# Designing an antibody against an eL8/eL30-family protein

The target is a ribosomal protein eL8/eL30/eS12/Gadd45 domain-containing protein from Mycoplasmatota, and the sequence may represent just one domain. The site centres on a helix bearing lysines and aromatic side chains, together with the loop that follows it and the edge of another helix.

Target sequence: MKNKENILNVLGLSYRARKLVTGYDPVLRVLRANKVDLVFIASDASDRTKDTFSKKCFFYNVPVNYSFNCDELSNSLGKKLVKIVAVCDKGFYSVINKLIEVN

The binder is an antibody Fv with this starting sequence: VH: EVQLQQSGPELEKPGASVKISCMASGYTFTLSNMNWVKQSNGKSLEWIGNILTNSGRIRYNQKFKDKATLTVDKSSSTAYMQLKSLTSEDSAVYYCARFIFDEEGDDVDVYWGQGTSVTVSS VL: DIVMTQSPATLSVTPGDRVSLSCRASQSILSFLHWYQQKSHESPRLLIKYATESVIPSRFSGSGSGSDFTLSINSVEPEDVGVYYCQNLWLTPYTFGSGTKLEIK

Computed backbone of the complex, before any changes:
């Protein structure tokens, strides 16, 4: 994927703007509330975690990205052990989505 | 029993537009995701996109993003697909396929409409 | 895009045969795969969901995960004639395989 560093930088900005939700239970909660525009699932997350969140994203018609591992997601946010990230803002989603679609 | 009734066959000229309807009937109070599929020459199936009927959230196959427009009318339980700038390559049978989920989204059923034949004359 | 490769393209069988149809994804899709049957002049019908879950208890079963998937028919009957498709449900576009045509000798 091109633009990985740029995407991670936007995730960092989104986190500081309080437009991200991280973690297993918090992300499930906002998915059920239909407040999520995009989900990142760490590429090295367990198959059970990928299965659970991929089914929920399919159910809610929310785009999902698997291109970043746990270390990349965690470092972009200044956190540890981040495996699931929900983008909860249409503006940040639009920026990120354009970066994902550029080849 | 879930039933999907699609609008009838279309014969159109190159450059025209067509709007196909897909009306859902039967009982349901679960979320559904209406998908559209193109079948060319009675064999190859291509996913066009889908629309979540409650929120209107849409996903497109990039191949079709400038060809197809998906909408829903929740009050009539009807989904629509508009195809614009028709060419002979758009001649196909178009299906709606409704994905119906349980409350947790862990289980799914899929029901297909009867298909709508679109023929674009040259 | 995830490419779904089905083989064989055509399978000619005798009633009573046990047969297997192959579907291979160009990358792992875990178990996010559906199998459909399309009989002549009909719409597709869901047979197997999420690779292994049969919609109706029947002679059809699904197996596999990751990138290699199999639809098995325990004992083929004349009514099973048709085309069988797999579909990726992992990433958009939710692509279909090209189909396996099942016919009776």
């Amino acid at each position: 994927m091109k633009n990985k560093e740029n995407i991670l930088n936007v995730l960092g900005l989104s986190y500081r703007a309080r437009k991200l939700v991280t973690g297993y239970d918090p992300v499930l909660r906002v998915l059920r509330a239909n407040k999520v525009d995009l989900v990142f699932i760490a590429s090295d997350a367990s198959d059970r975690t990928k299965d659970t969140f991929s089914k929920k994203c399919f159910f809610y018609n929310v785009p999902v990205n698997y291109s970043f591992n746990c270390d990349e997601l965690s470092n972009s946010l200044g956190k540890k052990l981040v495996k699931i990230v929900a983008v909860c803002d249409k503006g940040f989603y639009s920026v990120i989505n354009k970066l994902i679609e550029v080849n | 029993e879930v039933q999907l009734q699609q609008s009838g066959p279309e014969l159109e000229k190159p450059g025209a537009s067509v709007k196909i309807s897909c009306m859902a009937s039967g009982y349901t109070f679960t979320l559904s995701n209406m998908n559209w599929v193109k079948q060319s020459n009675g064999k190859s199936l291509e996913w066009i996109g889908n629309i979540l009927t409650n929120s209107g959230r849409i996903r497109y196959n990039q191949k079709f993003k400038d060809k197809a427009t998906l909408t829903v009318d929740k009050s009539s339980s009807t989904a629509y697909m508009q195809l614009k700038s028709l060419t002979s390559e758009d001649s196909a049978v178009y299906y709606c396929a409704r994905f119906i989920f349980d409350e947790e989204g862990d289980d799914v059923d899929v029901y297909w409409g009867q298909g709508t034949s679109v023929t674009v004359s040259s | 895009d995830i490419v779904m490769t089905q083989s064989p393209a055509t399978l000619s069988v005798t009633p009573g045969d046990r047969v297997s149809l192959s579907c291979r994804a160009s990358q792992s899709i875990l178990s996010f795969l559906h199998w459909y049957q399309q009989k002549s002049h009909e719409s597709p019908r869901l047979l197997i969901k999420y690779a292994t879950e049969s919609v109706i208890p029947s002679r059809f079963s699904g197996s596999g995960s990751g990138s290699d998937f199999t639809l098995s028919i325990n004992s083929v009957e004349p009514e099973d004639v048709g085309v069988y498709y797999c579909q990726n449900l992992w990433l958009t576009p939710y692509t279909f395989g090209s189909g396996t045509k099942l016919e009776i000798k």

The prefixes H: and L: mark the binder's heavy and light chains; residues without a prefix belong to the target. Numbering runs sequentially along each chain and follows no antibody scheme. All structures and binding changes here are computed, and none is confirmed by measurement.

At the start, the heavy chain's CDR-H1 and CDR-H2 loops gather around Asn61, while CDR-H3 meets Phe58, Phe59, Arg32 and Lys56. The light chain covers the helix from Lys50 to Phe58 and reaches Tyr66. Each variant is made from the running best, initially the starting design, and compared with it.

## The Asn61 loop and the neighbouring aromatics

The first variant has aspartate in place of H:Asn50, which hydrogen-bonds to Asn61. What happens to predicted binding is that it drops sharply, and the starting design stays. No reliable bound arrangement emerges. Aspartate is nearly the same shape as asparagine, so its charge or its lack of an amide hydrogen-bond donor is the likely problem.

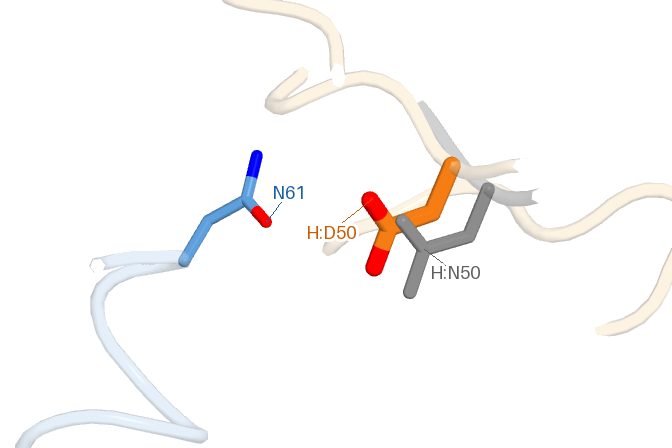
Aspartate in place of H:Asn50 beside Asn61, with the old side chain gray, the new one orange and target residues blue. Dashes in these pictures mark polar contacts in a single prediction; the text follows the consensus of the predictions, so the two can differ.

The next mutation puts leucine in place of H:Gly105, which grazes Lys55, Lys56 and Phe59. The binder is now predicted to hold the target more tightly, and this variant becomes the running best. The leucine makes no lasting target contact, but H:Glu103 gains a salt bridge to Arg32 and a hydrogen bond to Tyr60, and H:Asn33 bonds to the Phe59 backbone. H:Phe101 leaves Phe58, and H:Glu104 loses its backbone bond to Lys56. Replacing a flexible glycine probably helps by reshaping CDR-H3.

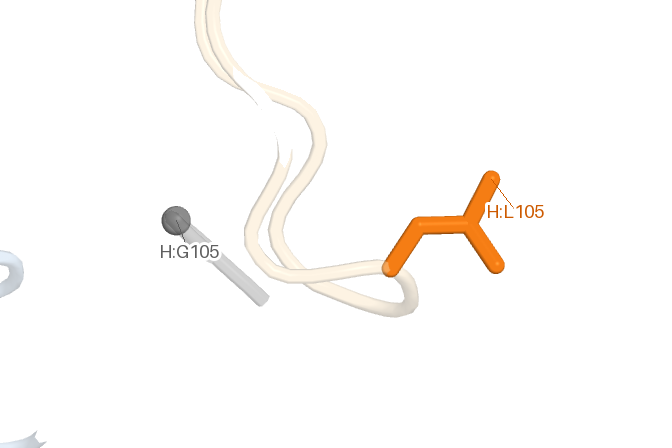
Leucine in place of H:Gly105, with the old binder laid onto the new pose and no target residue near enough to draw.

Phenylalanine is then tried in place of H:Leu52, which rests against Tyr60. The predicted call is no real effect on binding, so leucine stays. The ring reaches Phe59 as well as Tyr60, but that extra contact brings no evident benefit.

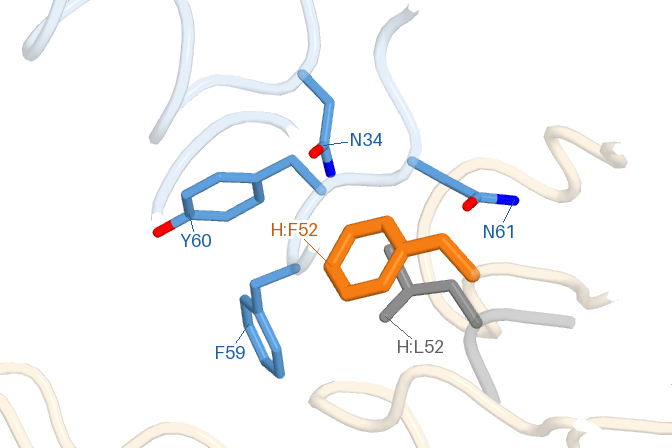
Phenylalanine in place of H:Leu52, with Asn34, Phe59, Tyr60 and Asn61.

## The helix face and CDR-H1

Another variant combines threonine in place of H:Ile58, serine in place of L:Tyr50 and tyrosine in place of L:Leu89. The old residues respectively brush Asn61, lie against Lys55 and contact Phe58. Predicted binding stays put, and none is kept. Threonine still only brushes Asn61, serine hydrogen-bonds to Lys55, and tyrosine retains Phe58. Elsewhere, H:Asp106 loses its salt bridge to Lys56, while H:Asn33 and H:Arg57 gain contacts. Gains and losses may cancel.

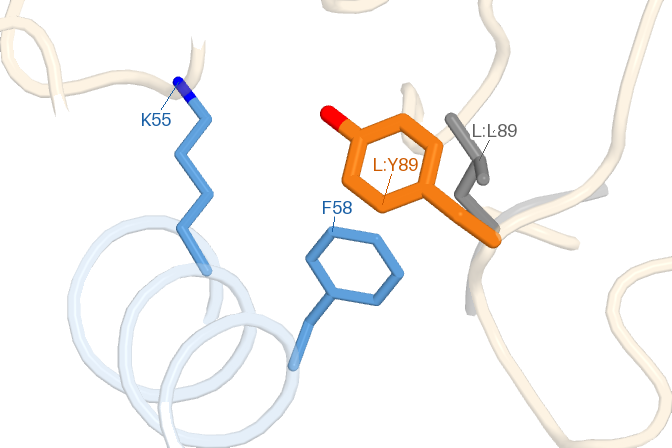
Tyrosine in place of L:Leu89, with Lys55 and Phe58.

Next come isoleucine in place of H:Leu52, glutamine in place of L:Phe32 and tryptophan in place of L:Tyr94. The leucine touches Tyr60, the phenylalanine covers Asp51, Ser54 and Lys55, and the tyrosine meets Phe58. After these mutations, the binder is expected to hold far more loosely, and the set is dropped. The complex cannot be modelled with confidence. Removing a ring from the helix or crowding Phe58 could be responsible, but the effects cannot be separated.

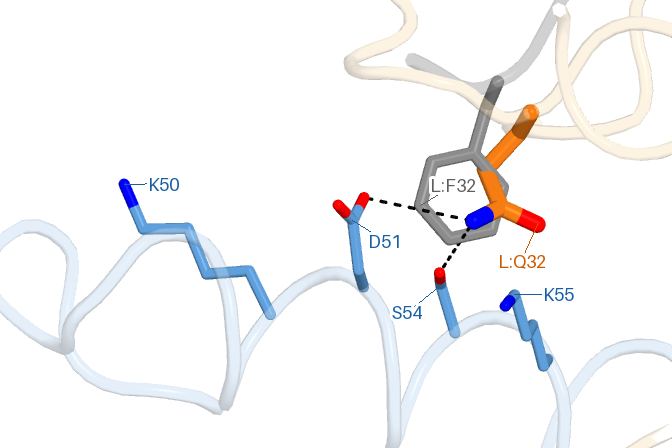
Glutamine in place of L:Phe32, with Lys50, Asp51, Ser54 and Lys55.

The following variant has methionine in place of H:Leu31, which only skims Phe59 and Tyr60. The computed verdict is essentially unchanged binding, so the running best stands. Methionine settles against Phe59 and CDR-H3 picks up contacts with Lys55 and Lys56, yet the swap between greasy side chains seems to matter little at this edge.

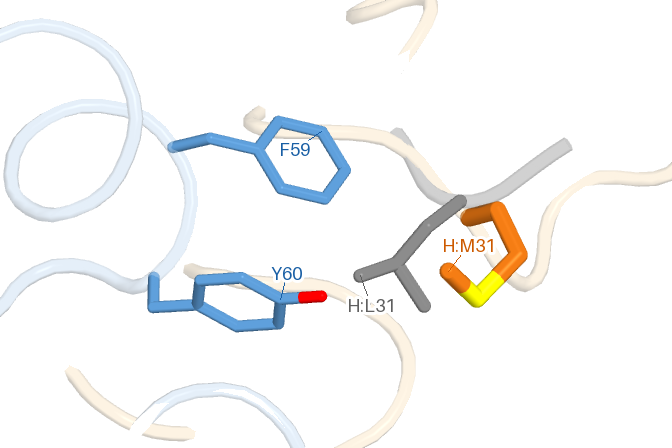
Methionine in place of H:Leu31, with Phe59 and Tyr60.

Nearby, tryptophan goes in place of H:Asn33, which hydrogen-bonds to Asn61 and to the backbone of Phe58 and Phe59. Predicted binding falls steeply, and the mutation is discarded. No dependable pose is found. A position this close to the target backbone probably lacks room for an indole ring.

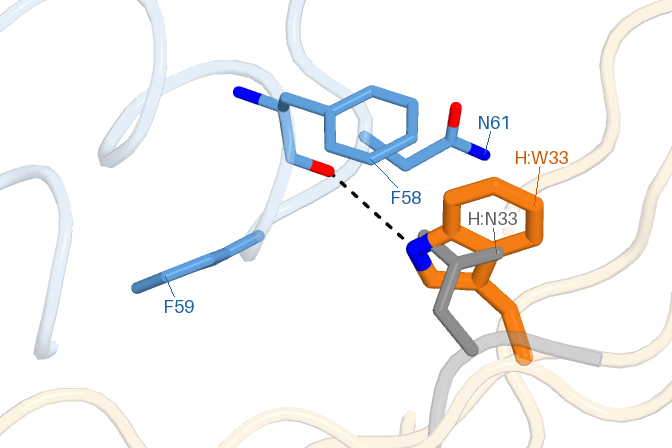
Tryptophan in place of H:Asn33, with Phe58, Phe59 and Asn61.

Isoleucine in place of the same H:Asn33 is then combined with proline in place of H:Thr53 and glutamine in place of L:Glu53, neither of which steadily touches the target. The binder is predicted to hold much more tightly, and all three mutations enter the running best. Isoleucine trades the hydrogen bonds for packing against Asn61, while the other two stay out of contact. H:Arg57 gains the Val36 backbone and Val62, and H:Phe101 returns to Phe58 as H:Phe99 and L:Tyr94 leave it. A snug fit by isoleucine or a stiffening of CDR-H2 by proline could contribute, though no mutation can be credited alone.

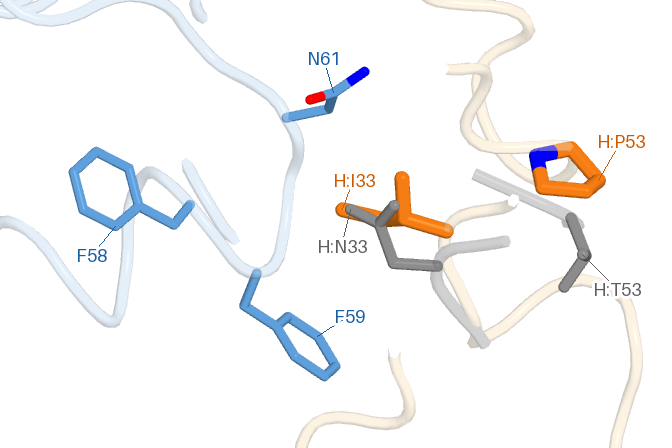
Isoleucine in place of H:Asn33 and proline in place of H:Thr53, with Phe58, Phe59 and Asn61.

## From CDR-H2 to the helix lysines

The next variant has threonine in place of H:Asn50, glutamine in place of H:Leu52 and arginine in place of H:Phe101. The old residues respectively bond to Asn61, pack against Tyr60 and Asn61, and contact Phe58 and Phe59. The predicted call is greatly reduced binding, so the set is rejected. Threonine and glutamine keep their predecessors' partners, but arginine only grazes Phe59, and bonds from CDR-H3 to Lys56 disappear. Lost aromatic packing and a positive charge near the lysines are plausible causes, though neither is isolated.

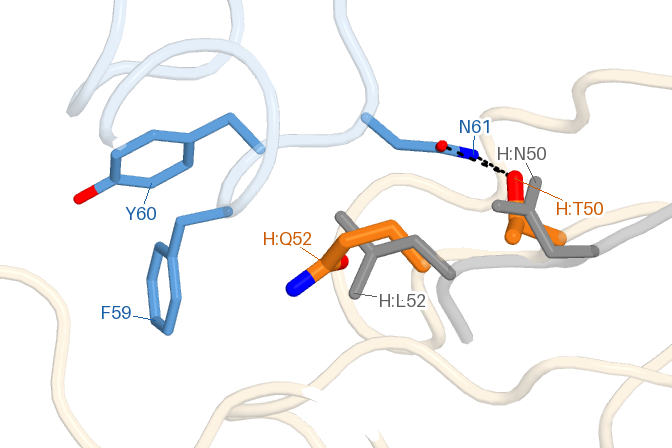
Glutamine in place of H:Leu52 and threonine in place of H:Asn50, with Phe59, Tyr60 and Asn61.

Methionine in place of H:Leu52 is tried with threonine in place of both H:Arg59 and L:Tyr50. Besides the leucine's contacts, this touches the arginine's packing on Asn61 and Pro63 and the tyrosine's on Lys55. Computed binding goes down heavily, and the running best is unchanged. There is no trustworthy complex to inspect, but shortening side chains on both flanks may remove too much support.

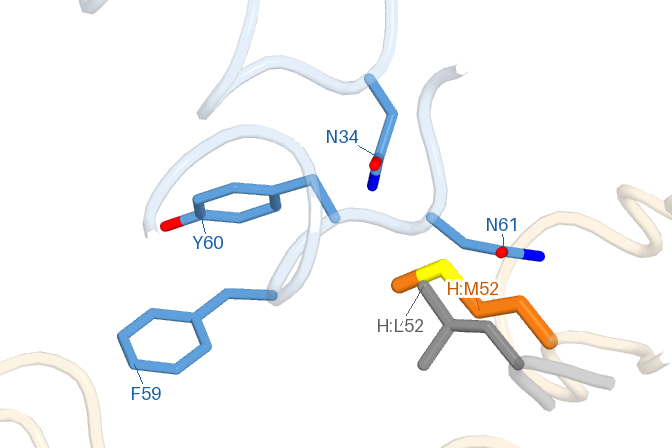
Methionine in place of H:Leu52, with Asn34, Phe59, Tyr60 and Asn61.

In CDR-H3, methionine goes in place of H:Asp106, which lies against Lys55 and forms a salt bridge with Lys56. After this mutation, the binder is predicted to grip more tightly, making it the new running best. Methionine packs against Thr52, Lys55 and Lys56. Lysine has a long hydrocarbon stem, and covering these stems is probably worth more here than pairing with a charged tip that water can readily solvate.

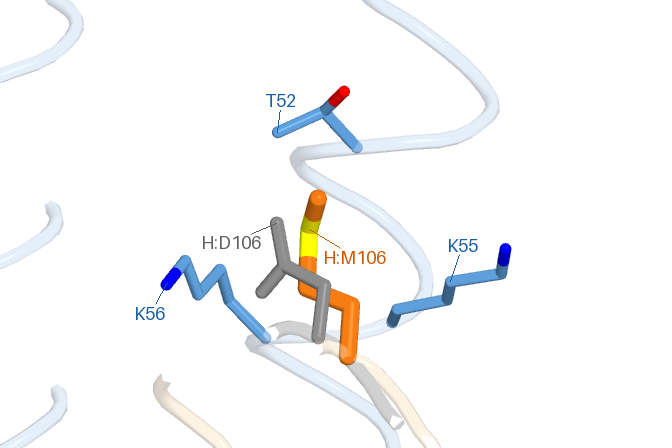
Methionine in place of H:Asp106, with Thr52, Lys55 and Lys56.

Lysine in place of H:Leu52 follows, together with tyrosine in place of L:Phe32 and alanine in place of L:Tyr50. The leucine sits against Tyr60 and Asn61, the phenylalanine against Asp51, Ser54 and Lys55, and the old tyrosine against Lys55. The prediction is much weaker binding, and none is carried forward. Lysine bonds to the Phe59 backbone and the new tyrosine to Asp51, but alanine loses Lys55 and H:Met106 loses Thr52. The added hydrogen bonds apparently cannot offset the lost packing or the added charge.

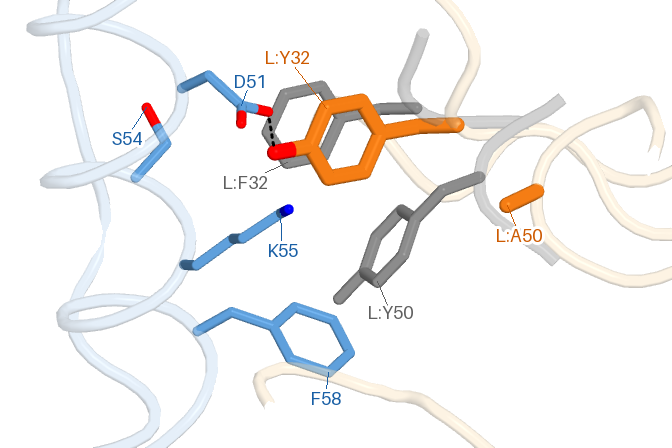
Tyrosine in place of L:Phe32 and alanine in place of L:Tyr50, with Asp51, Ser54, Lys55 and Phe58.

A single mutation then puts tyrosine in place of H:Leu52, beside Tyr60 and Asn61. Predicted binding stays about level, and leucine is retained. Tyrosine touches the same residues. As with phenylalanine, there seems to be room for a ring but no reward for it.

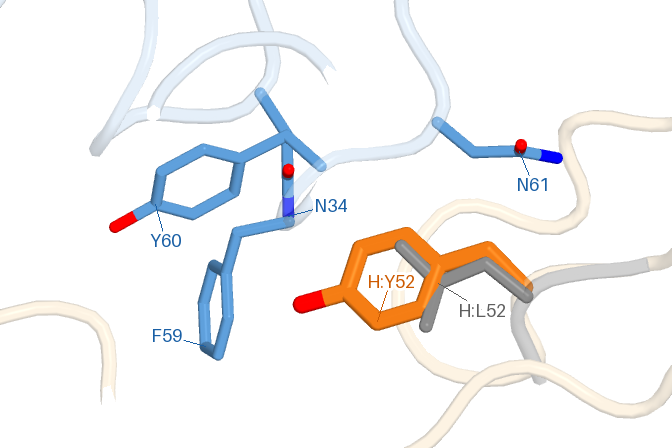
Tyrosine in place of H:Leu52, with Asn34, Phe59, Tyr60 and Asn61.

## The aromatic patch and its borders

Proline is tried in place of H:Phe101, which packs against Phe58 and Phe59. The binder is expected to hold much more loosely, so phenylalanine stays. Proline only brushes Lys55. H:Glu103 loses Arg32, Lys56 and Phe59, although H:Glu104 takes over Arg32 and H:Asp102 meets Phe59. The mutation probably both removes useful aromatic packing and distorts the loop.

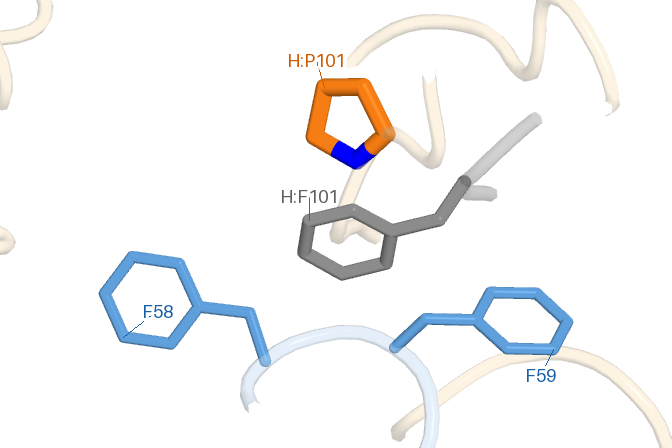
Proline in place of H:Phe101, with Phe58 and Phe59.

Next is glutamate in place of H:Ile33, which rests on Asn61. The predicted call is a severe reduction in binding, and isoleucine stays. No convincing bound pose results. A carboxylate is likely to be poorly accommodated near the backbone carbonyls of Phe58 and Phe59.

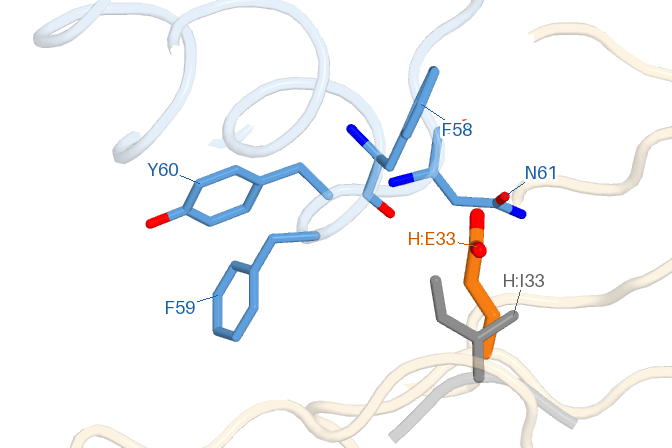
Glutamate in place of H:Ile33, with the variant laid onto the earlier design's pose beside Phe58, Phe59, Tyr60 and Asn61.

Arginine then goes in place of H:Asn50, the hydrogen-bond partner of Asn61. Modelled binding goes down sharply, and the variant is set aside. Arginine still bonds to Asn61 and also reaches the Phe58 backbone, but H:Glu103 loses its packing on Lys56, Phe59 and Tyr60. The long side chain may force the interface to shift. Taken with the aspartate result, this suggests the position suits a small, neutral residue.

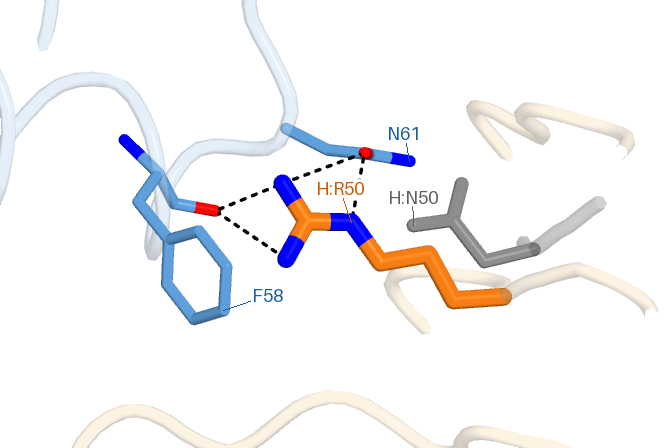
Arginine in place of H:Asn50, with Phe58 and Asn61.

Another variant has tryptophan in place of H:Arg57, which hydrogen-bonds to the backbone of Val36 and Tyr60, bonds through its own backbone to Asn61, and packs against Asn61 and Val62. The predicted hold is far looser, so arginine remains. The model gives no confident placement. A rigid indole probably cannot reproduce arginine's reach and its spread of hydrogen-bond donors.

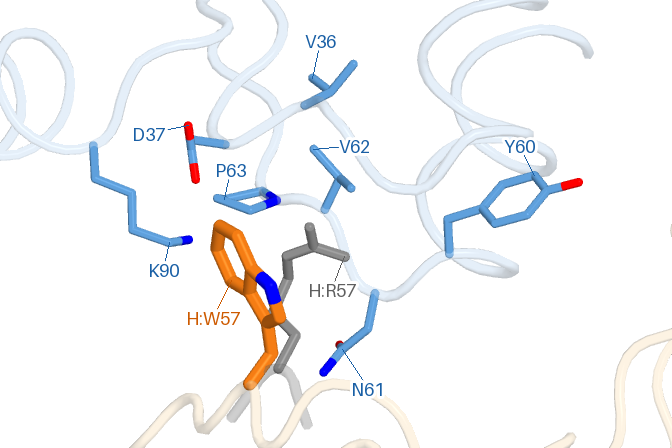
Tryptophan in place of H:Arg57, with nearby residues including Val36, Tyr60, Asn61 and Val62.

Tryptophan is also tried in place of H:Glu103, which forms a salt bridge with Arg32, hydrogen-bonds to Tyr60, and contacts Lys56 and Phe59. The predicted call is enhanced binding, and the variant becomes the running best. The indole packs against Leu28, Leu31, Arg32, Lys56, Phe59 and Tyr60, and the backbone bond to Lys56 survives. Filling this largely nonpolar patch appears to outweigh the lost polar contacts.

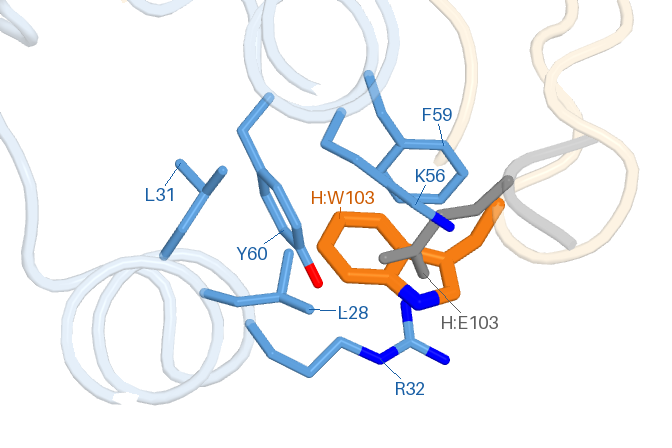
Tryptophan in place of H:Glu103, with Leu28, Leu31, Arg32, Lys56, Phe59 and Tyr60.

## The whole interface

The best design overall carries H:Ile33, H:Pro53, H:Trp103, H:Leu105, H:Met106 and L:Gln53. It is predicted to bind far better than the starting design, and its interface is modelled with confidence.

Final sequence: VH: EVQLQQSGPELEKPGASVKISCMASGYTFTLSIMNWVKQSNGKSLEWIGNILPNSGRIRYNQKFKDKATLTVDKSSSTAYMQLKSLTSEDSAVYYCARFIFDWELMDVDVYWGQGTSVTVSS VL: DIVMTQSPATLSVTPGDRVSLSCRASQSILSFLHWYQQKSHESPRLLIKYATQSVIPSRFSGSGSGSDFTLSINSVEPEDVGVYYCQNLWLTPYTFGSGTKLEIK

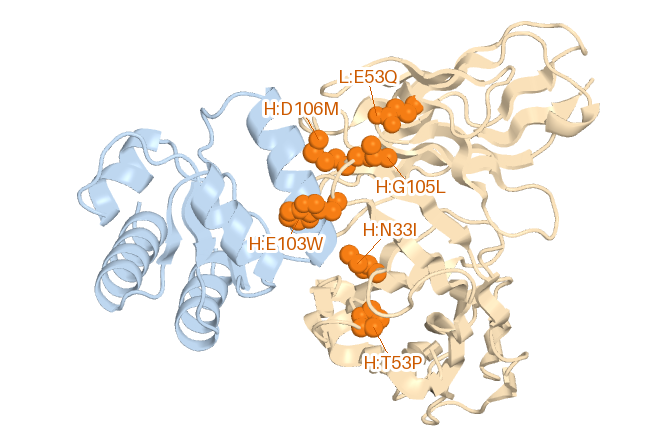
The final complex, with the target pale blue, the binder pale orange and side chains that differ from the start as orange spheres.

Around Asn61, the predictions favor compact, uncharged side chains, with asparagine at H:50 and isoleucine at H:33, the latter gained alongside H:Pro53 and L:Gln53. They also favor keeping H:Arg57 to bond with the target backbone. Leucine suffices at H:52, where aromatic rings add nothing evident.

Along the helix, they favor nonpolar coverage: phenylalanine at H:101 against Phe58 and Phe59, tryptophan at H:103 reaching Leu28 and Leu31, and methionine at H:106 over the lysine stems. Leucine at H:105 seems to help indirectly. L:Phe32 and L:Tyr50 complete the cover over Lys55, though neither is tested alone.

The predictions argue against charge at H:33 or H:50, tryptophan at H:33 or H:57, and proline at H:101. Although the site is rich in positive residues, they favor packing over salt bridges at both H:103 and H:106.